# Minibinder edits against a Corynebacterium DUF1990 protein

The starting design was a 64-residue minibinder, two helices joined by an acidic loop, and it had no reliably predicted position on its target, a DUF1990 domain-containing protein from Corynebacterium. All structures and outcomes here were computed, and none was tested by experiment.

Target sequence: MHGKAGVHMYSTFNHRRVVGHGEDAYARCVSALLSGRAHRAAGAPLTGPFTVGRVVTIRPLGLRSLSSPCRILVRESGPESTLLVYGTLPGHLEEGEETFRVELTDADEVVVTVSAFSRPAHWLTRLGGPVALAAQRLMARRYATAIGRQ

Starting design: MSEQLKFLKWFLSLMKAFLQVAIEAVAAGNEGDEDSDGYVEYDKEAVKLFKKVIKLTKEEIAKQ

Backbone model:
Amino acid sequence: MHGKAGVHMYSTFNHRRVVGHGEDAYARCVSALLSGRAHRAAGAPLTGPFTVGRVVTIRPLGLRSLSSPCRILVRESGPESTLLVYGTLPGHLEEGEETFRVELTDADEVVVTVSAFSRPAHWLTRLGGPVALAAQRLMARRYATAIGRQ
Amino acid sequence: MSEQLKFLKWFLSLMKAFLQVAIEAVAAGNEGDEDSDGYVEYDKEAVKLFKKVIKLTKEEIAKQ
Repeated sequence: MHGKAGVHMYSTFNHRRVVGHGEDAYARCVSALLSGRAHRAAGAPLTGPFTVGRVVTIRPLGLRSLSSPCRILVRESGPESTLLVYGTLPGHLEEGEETFRVELTDADEVVVTVSAFSRPAHWLTRLGGPVALAAQRLMARRYATAIGRQ
Repeated sequence: MSEQLKFLKWFLSLMKAFLQVAIEAVAAGNEGDEDSDGYVEYDKEAVKLFKKVIKLTKEEIAKQ
């Protein structure tokens, strides 16, 4: 799956956390991520087909009025690494992409990395980056916790 | 214009929701909650930013 070039020019954020150890923990974390349980536990249910090219709906804080469609861009899962990526649909006034990686390292650690990219609205030019970063930090911590507690 | 107003109203709602999340994170961090431990100062700054963005977004909506 090719990432969109425009997304790489936006504000970025990366949150990495060791959330467990061993293959069983890795499998549980991956299951939580790919089933949607982690997003639901984090308070941002992600519903729909987790299949590349398909549209899913995220409900920030579970609120229907905040529902936003996203497209699955990457879904790859293997014995030591899993990657899920989704982003806003083309033509949106606000653009963004979220990346979730679960890894089982050579040191037998289960590591969750949550990254996000977004372009702030132009009328927020003074605050665009910091606002996106603050929102991304809050949610990335919730996602990582939800994935790790599975 | 209509699309911009719809976006602004959606954005305002989102920022209010994130403000609430940040306020709760500050409270949890002050109580030693593991999910918020070590992040309290970042969360306090987020509260300030979301409040400011909410004010600016309301002002922008009023111009529509």

Each candidate was made from the best design so far, called the template, and compared with it. The starting design was the first template. Edits always refer to the binder, and target residues are identified as such.

1. F7V+F50Y came out behind the template in the prediction. The edits replaced an aromatic ring in helix 1 with a small branched side chain and added a hydroxyl to a ring in helix 2. Neither design could be placed on the target with confidence, so contacts did not explain the result.

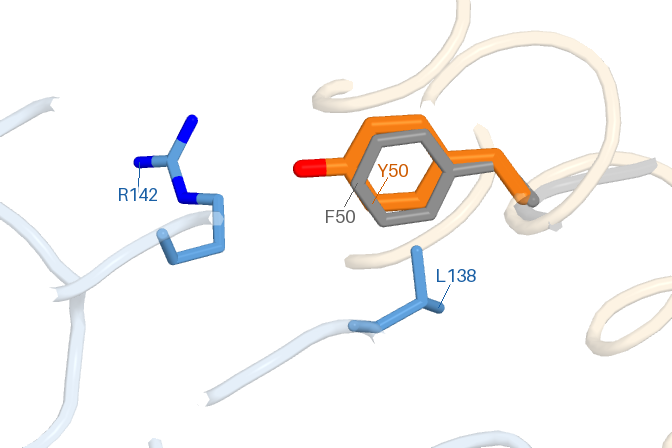
F50Y near target L138 and R142, with the old binder laid onto the new pose; the old side chain is gray, the new one orange and the target residues blue. Only one of the repeated predictions is pictured each time, with dashes for its possible hydrogen bonds; the text follows the consensus of the predictions, so the two can differ.

2. F18L+Y39E left the prediction about level, and the template was kept. Position 18 in helix 1 stayed hydrophobic but lost its ring, while position 39 added another negative charge to the loop. The binder's placement remained uncertain.

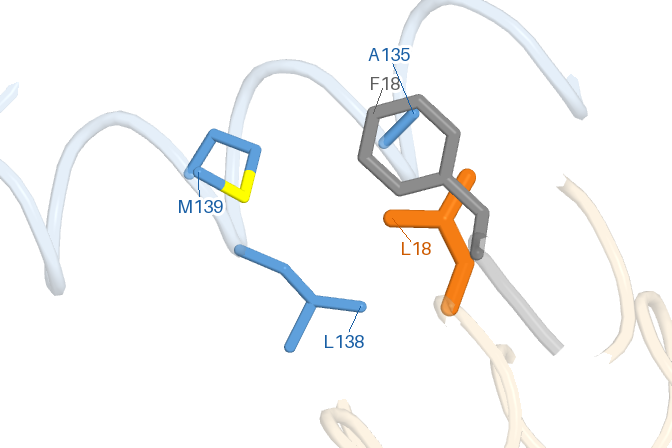
F18L with target A135, L138 and M139.

3. With D35N+V53W, the calculation showed no real preference between candidate and template. This time contacts could be read: W53 in helix 2 lay against target L127, G128 and V131, a nonpolar patch suited to a large ring, while N35 in the loop found no consistent partner. A more definite placement did not amount to a better design, and neither edit was carried forward.

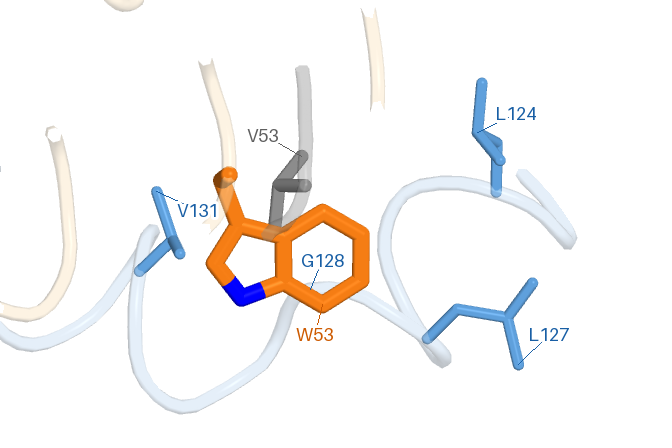
V53W with target L124, L127, G128 and V131.

4. F18V+V21Q was disfavored by the calculation. Both edits reduced the hydrophobic surface of helix 1, one by shrinking a side chain and the other by introducing a polar amide about a turn away. That may have left less to bury against the target, but there was no dependable pose, before or after, to confirm it.

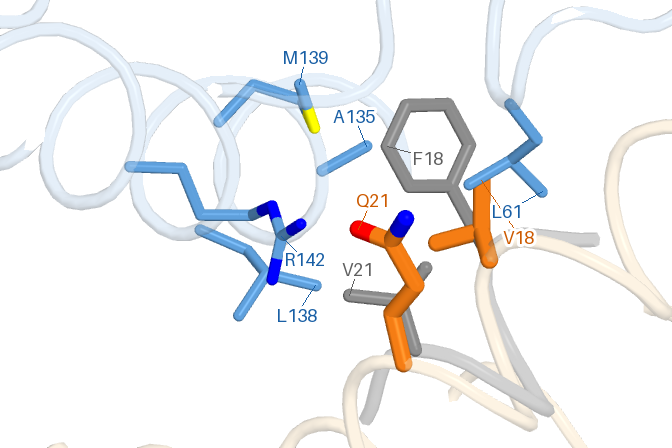
F18V+V21Q with target L61, A135, L138, M139 and R142.

5. L14R+D43Y fell behind in the prediction. A leucine in helix 1 became a long, positively charged residue, and an acid in helix 2 became aromatic. Burying a charge is generally costly, but with the binder still unsettled on the target, the loss could not be traced to either edit.

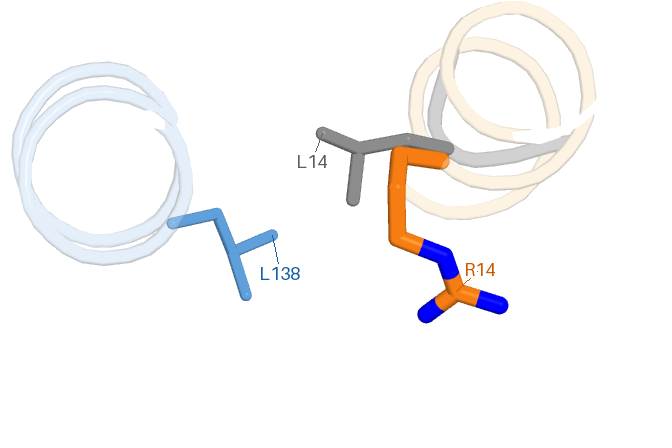
L14R near target L138, with the old binder overlaid on the new pose.

6. For F50M+L56V, the calculation favored the template. Both edits kept helix 2 hydrophobic, although methionine is more flexible than phenylalanine and valine is a poorer helix former than leucine. No trustworthy contacts were available to show whether either property mattered.

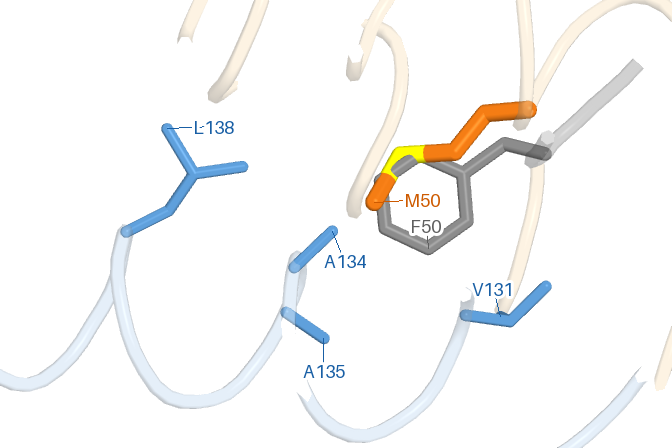
F50M with target V131, A134, A135 and L138.

7. A17L+K52W came out behind. The candidate carried more nonpolar bulk on both helices and one less positive charge on helix 2. Its position was as uncertain as the template's, so the extra hydrophobic surface at these sites was not enough to define an interface.

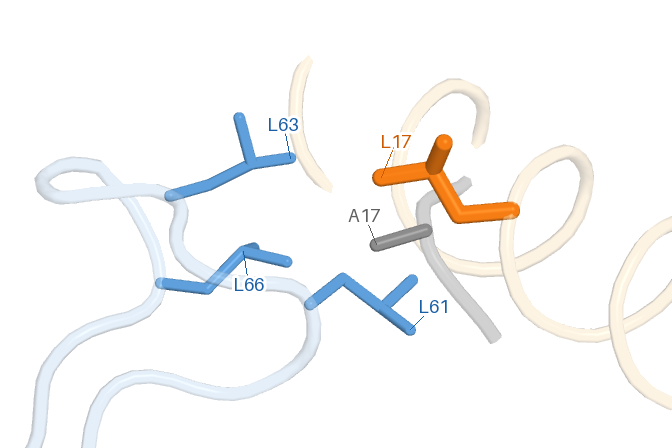
A17L with target L61, L63 and L66.

8. The pair A17S+F50L was disfavored. It put a small hydroxyl-bearing residue in helix 1 and exchanged the ring at position 50 in helix 2 for a smaller aliphatic group. The modelled complex was too uncertain to supply a reason.

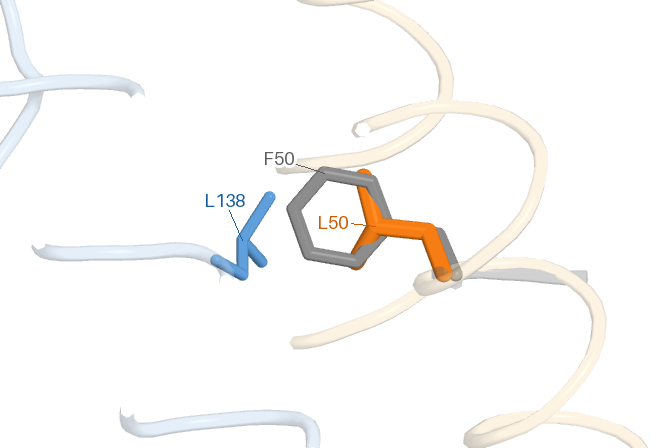
F50L near target L138, with the old binder superimposed on the new pose.

9. A46I+F50V trailed the template in the prediction. The edits shifted bulk between neighboring turns of helix 2 and introduced two beta-branched residues, which tend to suit helices poorly. Again there was no reliable placement. Tyrosine, methionine, leucine and valine at position 50 had now all appeared in disfavored candidates, which suggested a preference for phenylalanine, although each came with a second edit.

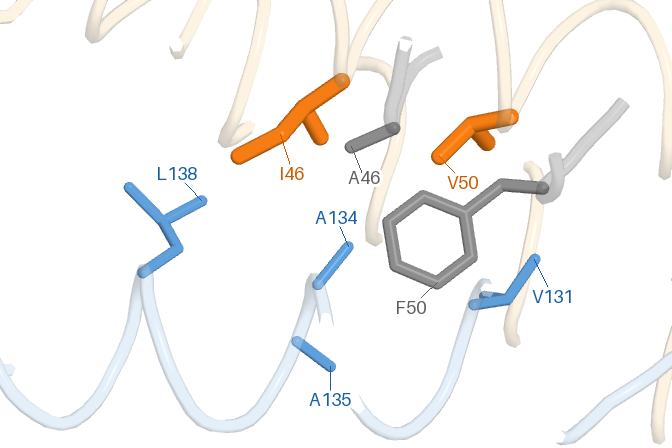
A46I+F50V with target V131, A134, A135 and L138.

10. A17D+D35G was disfavored relative to the template. In effect, a negative charge moved from the loop to helix 1, and the loop gained a flexible glycine. Aspartate supports a helix much less well than alanine, a possible cost that the uncertain pose could not confirm.

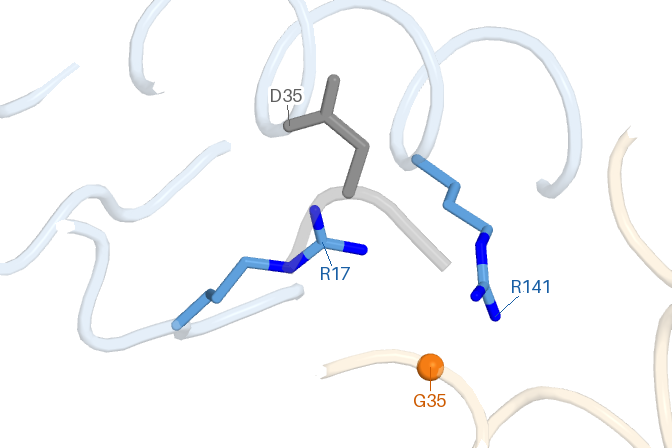
D35G near target R17 and R141, with the old binder laid onto the new pose.

11. L14A+A17D also finished behind in the prediction. Together the edits removed a large hydrophobic side chain from helix 1 and placed a charge on the next turn. That face may need to stay nonpolar, though neither design offered dependable contacts to check this.

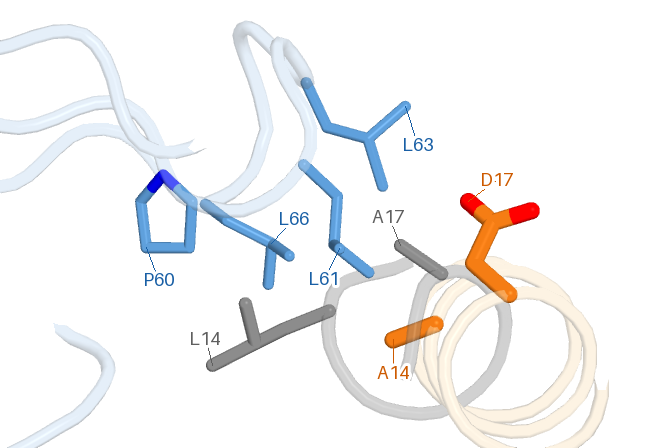
L14A+A17D with target P60, L61, L63 and L66.

12. Given F18I+E41Y, the calculation preferred the template. Position 18 in helix 1 lost its ring, and an acid near the start of helix 2 became aromatic. The placement stayed unresolved. Both candidates with a beta-branched residue at position 18 had fallen behind while the one with leucine held level, hinting that shape mattered there, but their partner edits differed.

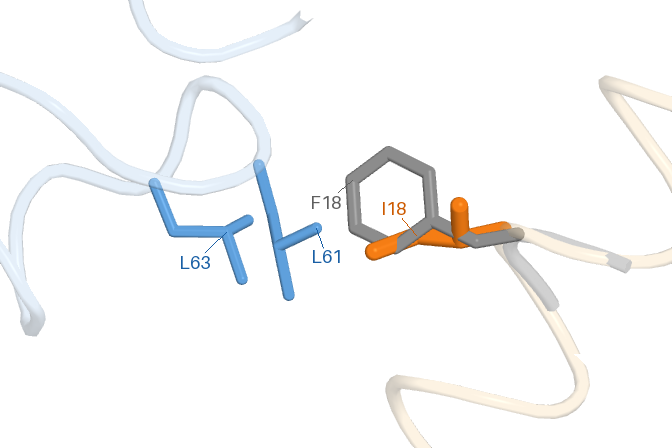
F18I near target L61 and L63, with the old binder overlaid on the new pose.

13. A17D+S36D came out behind, leaving the starting design as the template. The edits added negative charge to helix 1 and to the already acidic loop, and no clear pose emerged. All three candidates containing A17D had been disfavored, making that edit a likely liability, though it was never tried alone.

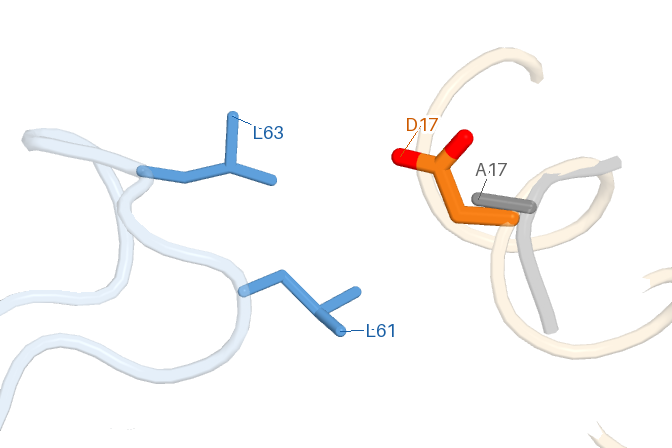
A17D near target L61 and L63, with the old binder superimposed on the new pose.

14. V21Y+A25S came out far ahead in the prediction and became the template. Where the starting design had no settled position, helix 1 now had a defined site. The Y21 side chain lay among target G43, P60, L61, L138, M139 and R142, and it hydrogen-bonded to the backbone of target G43 and L61. One turn along, S25 formed a hydrogen bond with target R141. Tyrosine plausibly suited this site because its ring can fill a largely nonpolar space while its hydroxyl reaches backbone groups, which valine cannot do. The contacts pointed to Y21 as the larger contributor, but the two edits were not tested separately.

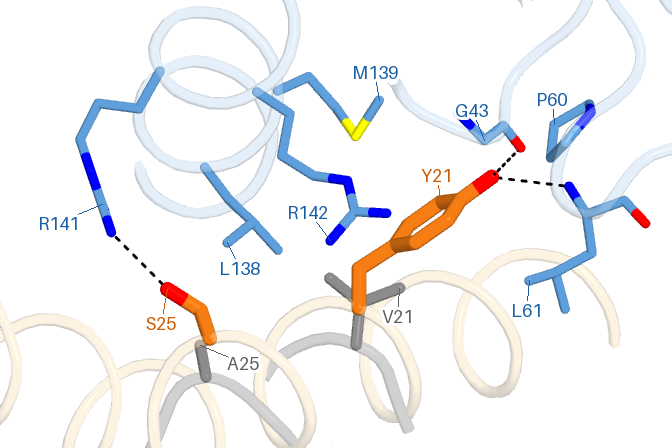
V21Y+A25S with target G43, P60, L61, L138, M139, R141 and R142.

15. F7Y+E34D was strongly favored over the new template and replaced it. In helix 1, F7 had touched target A121 and W123, whereas Y7 touched only W123. Loop position 34 made no lasting target contact with either acid. Elsewhere, binder F11 gained a contact with target A121, and binder V53 gained one with target L124. Both helices may have settled more closely around this patch, but the contacts of the edited residues did not explain so large a gain, and neither edit could be credited alone.

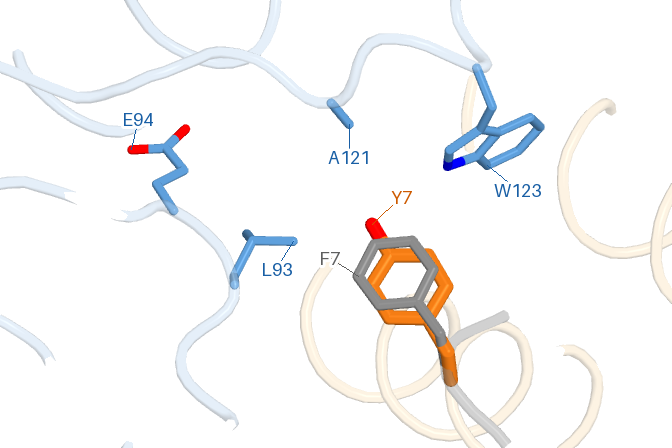
F7Y with target L93, E94, A121 and W123.

16. S13E+S25F fell far behind in the prediction and was dropped. In helix 1, position 13 still lay against target L66, now setting a charge beside a nonpolar side chain. S25 had only grazed target L138 and R141 in this template, while F25 pressed against both and against target R142. Binder F18 also gained contact with target L138. However, binder M15 lost target V131, binder D33 lost its salt bridge to target R149, and binder D35 came away from target T145. The bulky ring may have shifted the binder, or the glutamate may have been poorly accommodated; either way, the added packing did not compensate.

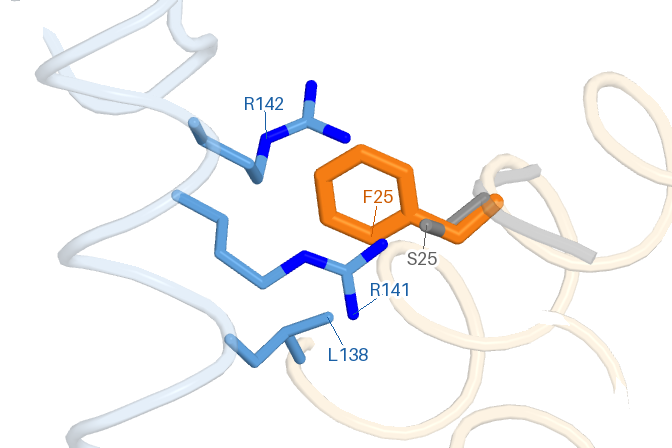
S25F with target L138, R141 and R142.

17. A28E+Y39E made little difference to the prediction, so the template stayed. Position 28 in helix 1 had no regular target partner before or after. In the loop, Y39 had rested against target R141, and E39 kept that contact while adding a salt bridge to it. Meanwhile, binder D33 lost its salt bridge to target R149, and binder D35 lost both its salt bridge to target R17 and its contact with target T145. The loop appeared to have traded one set of charge pairings for another.

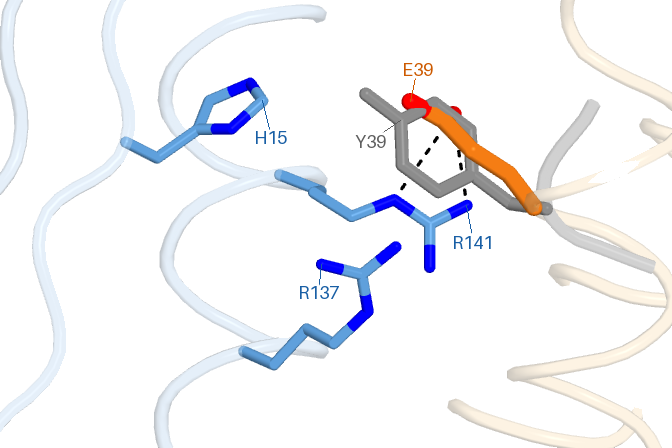
Y39E with target H15, R137 and R141.

18. E24W+L49I came out roughly even with the template and was not adopted. In helix 1, E24 had formed a salt bridge with target R142, whereas W24 leaned on target L61, and binder S25 picked up a hydrogen bond to target R142. In helix 2, L49 had touched target P130 and V131, but I49 reached only V131. The contacts of binder M15 with target V131 and binder D35 with target T145 also disappeared. The gains and losses seemed to cancel.

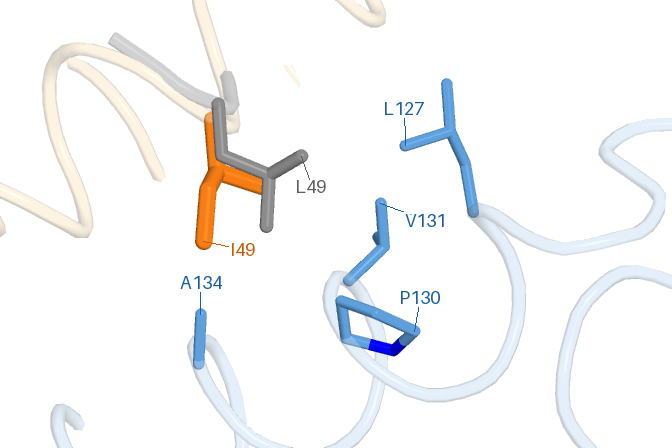
L49I with target L127, P130, V131 and A134.

The best design overall was candidate 15, which carried F7Y+V21Y+A25S+E34D. It came out far ahead of the starting design in the calculation, and its interface was predicted with confidence.

Final design: MSEQLKYLKWFLSLMKAFLQYAIESVAAGNEGDDDSDGYVEYDKEAVKLFKKVIKLTKEEIAKQ

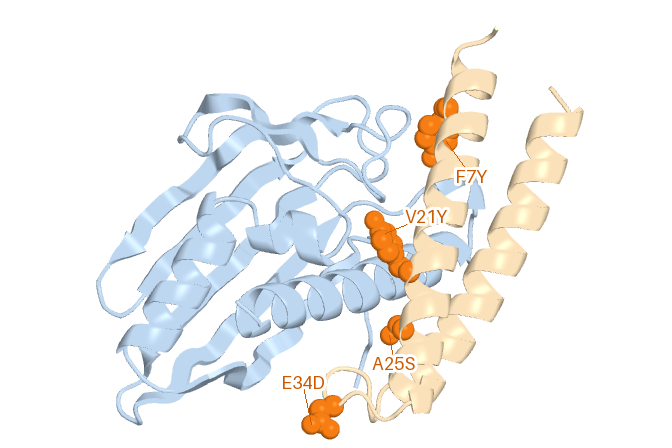
The whole final complex, with the target pale blue, the binder pale orange and the side chains changed by F7Y+V21Y+A25S+E34D as orange spheres.

Taken together, the predictions favored a binder with a hydrophobic, aromatic face across both helices and acidic residues beside it. The apparent anchor was tyrosine at binder position 21, with its ring against target L61, L138 and M139 and its hydroxyl bonded to the target backbone. Nearby, binder A17 and Q20 also met target L61, binder F18 met target A135 and M139, and binder F50 met target A134 and A135. The favored combination had rings at positions 18, 21 and 50, with small, uncharged residues at 13, 17 and 25.

A second patch centered on target W123, which was surrounded by binder Y7, L8, F11, T57 and E60. Binder F11 and V53 covered target L124, and binder M15, L49 and V53 covered target V131, so this region was served mainly by aromatic and aliphatic side chains. The target's arginines drew acids: binder E24 paired with target R142, D43 with target R141, D33 with target R149, and D35 with target R17 and R149. Several of these salt bridges could be exchanged for other contacts with little predicted effect.

The predictions disfavored candidates that put a charge at binder position 13, 14 or 17, a beta-branched residue at 18, or a bulky ring at 25, as well as every candidate that replaced F50. Because the edits came in pairs, and many were tried before the binder had a defined pose, these cautions are inferences. Within those limits, the calculation favored keeping the tyrosine at 21, the nonpolar face along both helices and the acids facing the target's arginines.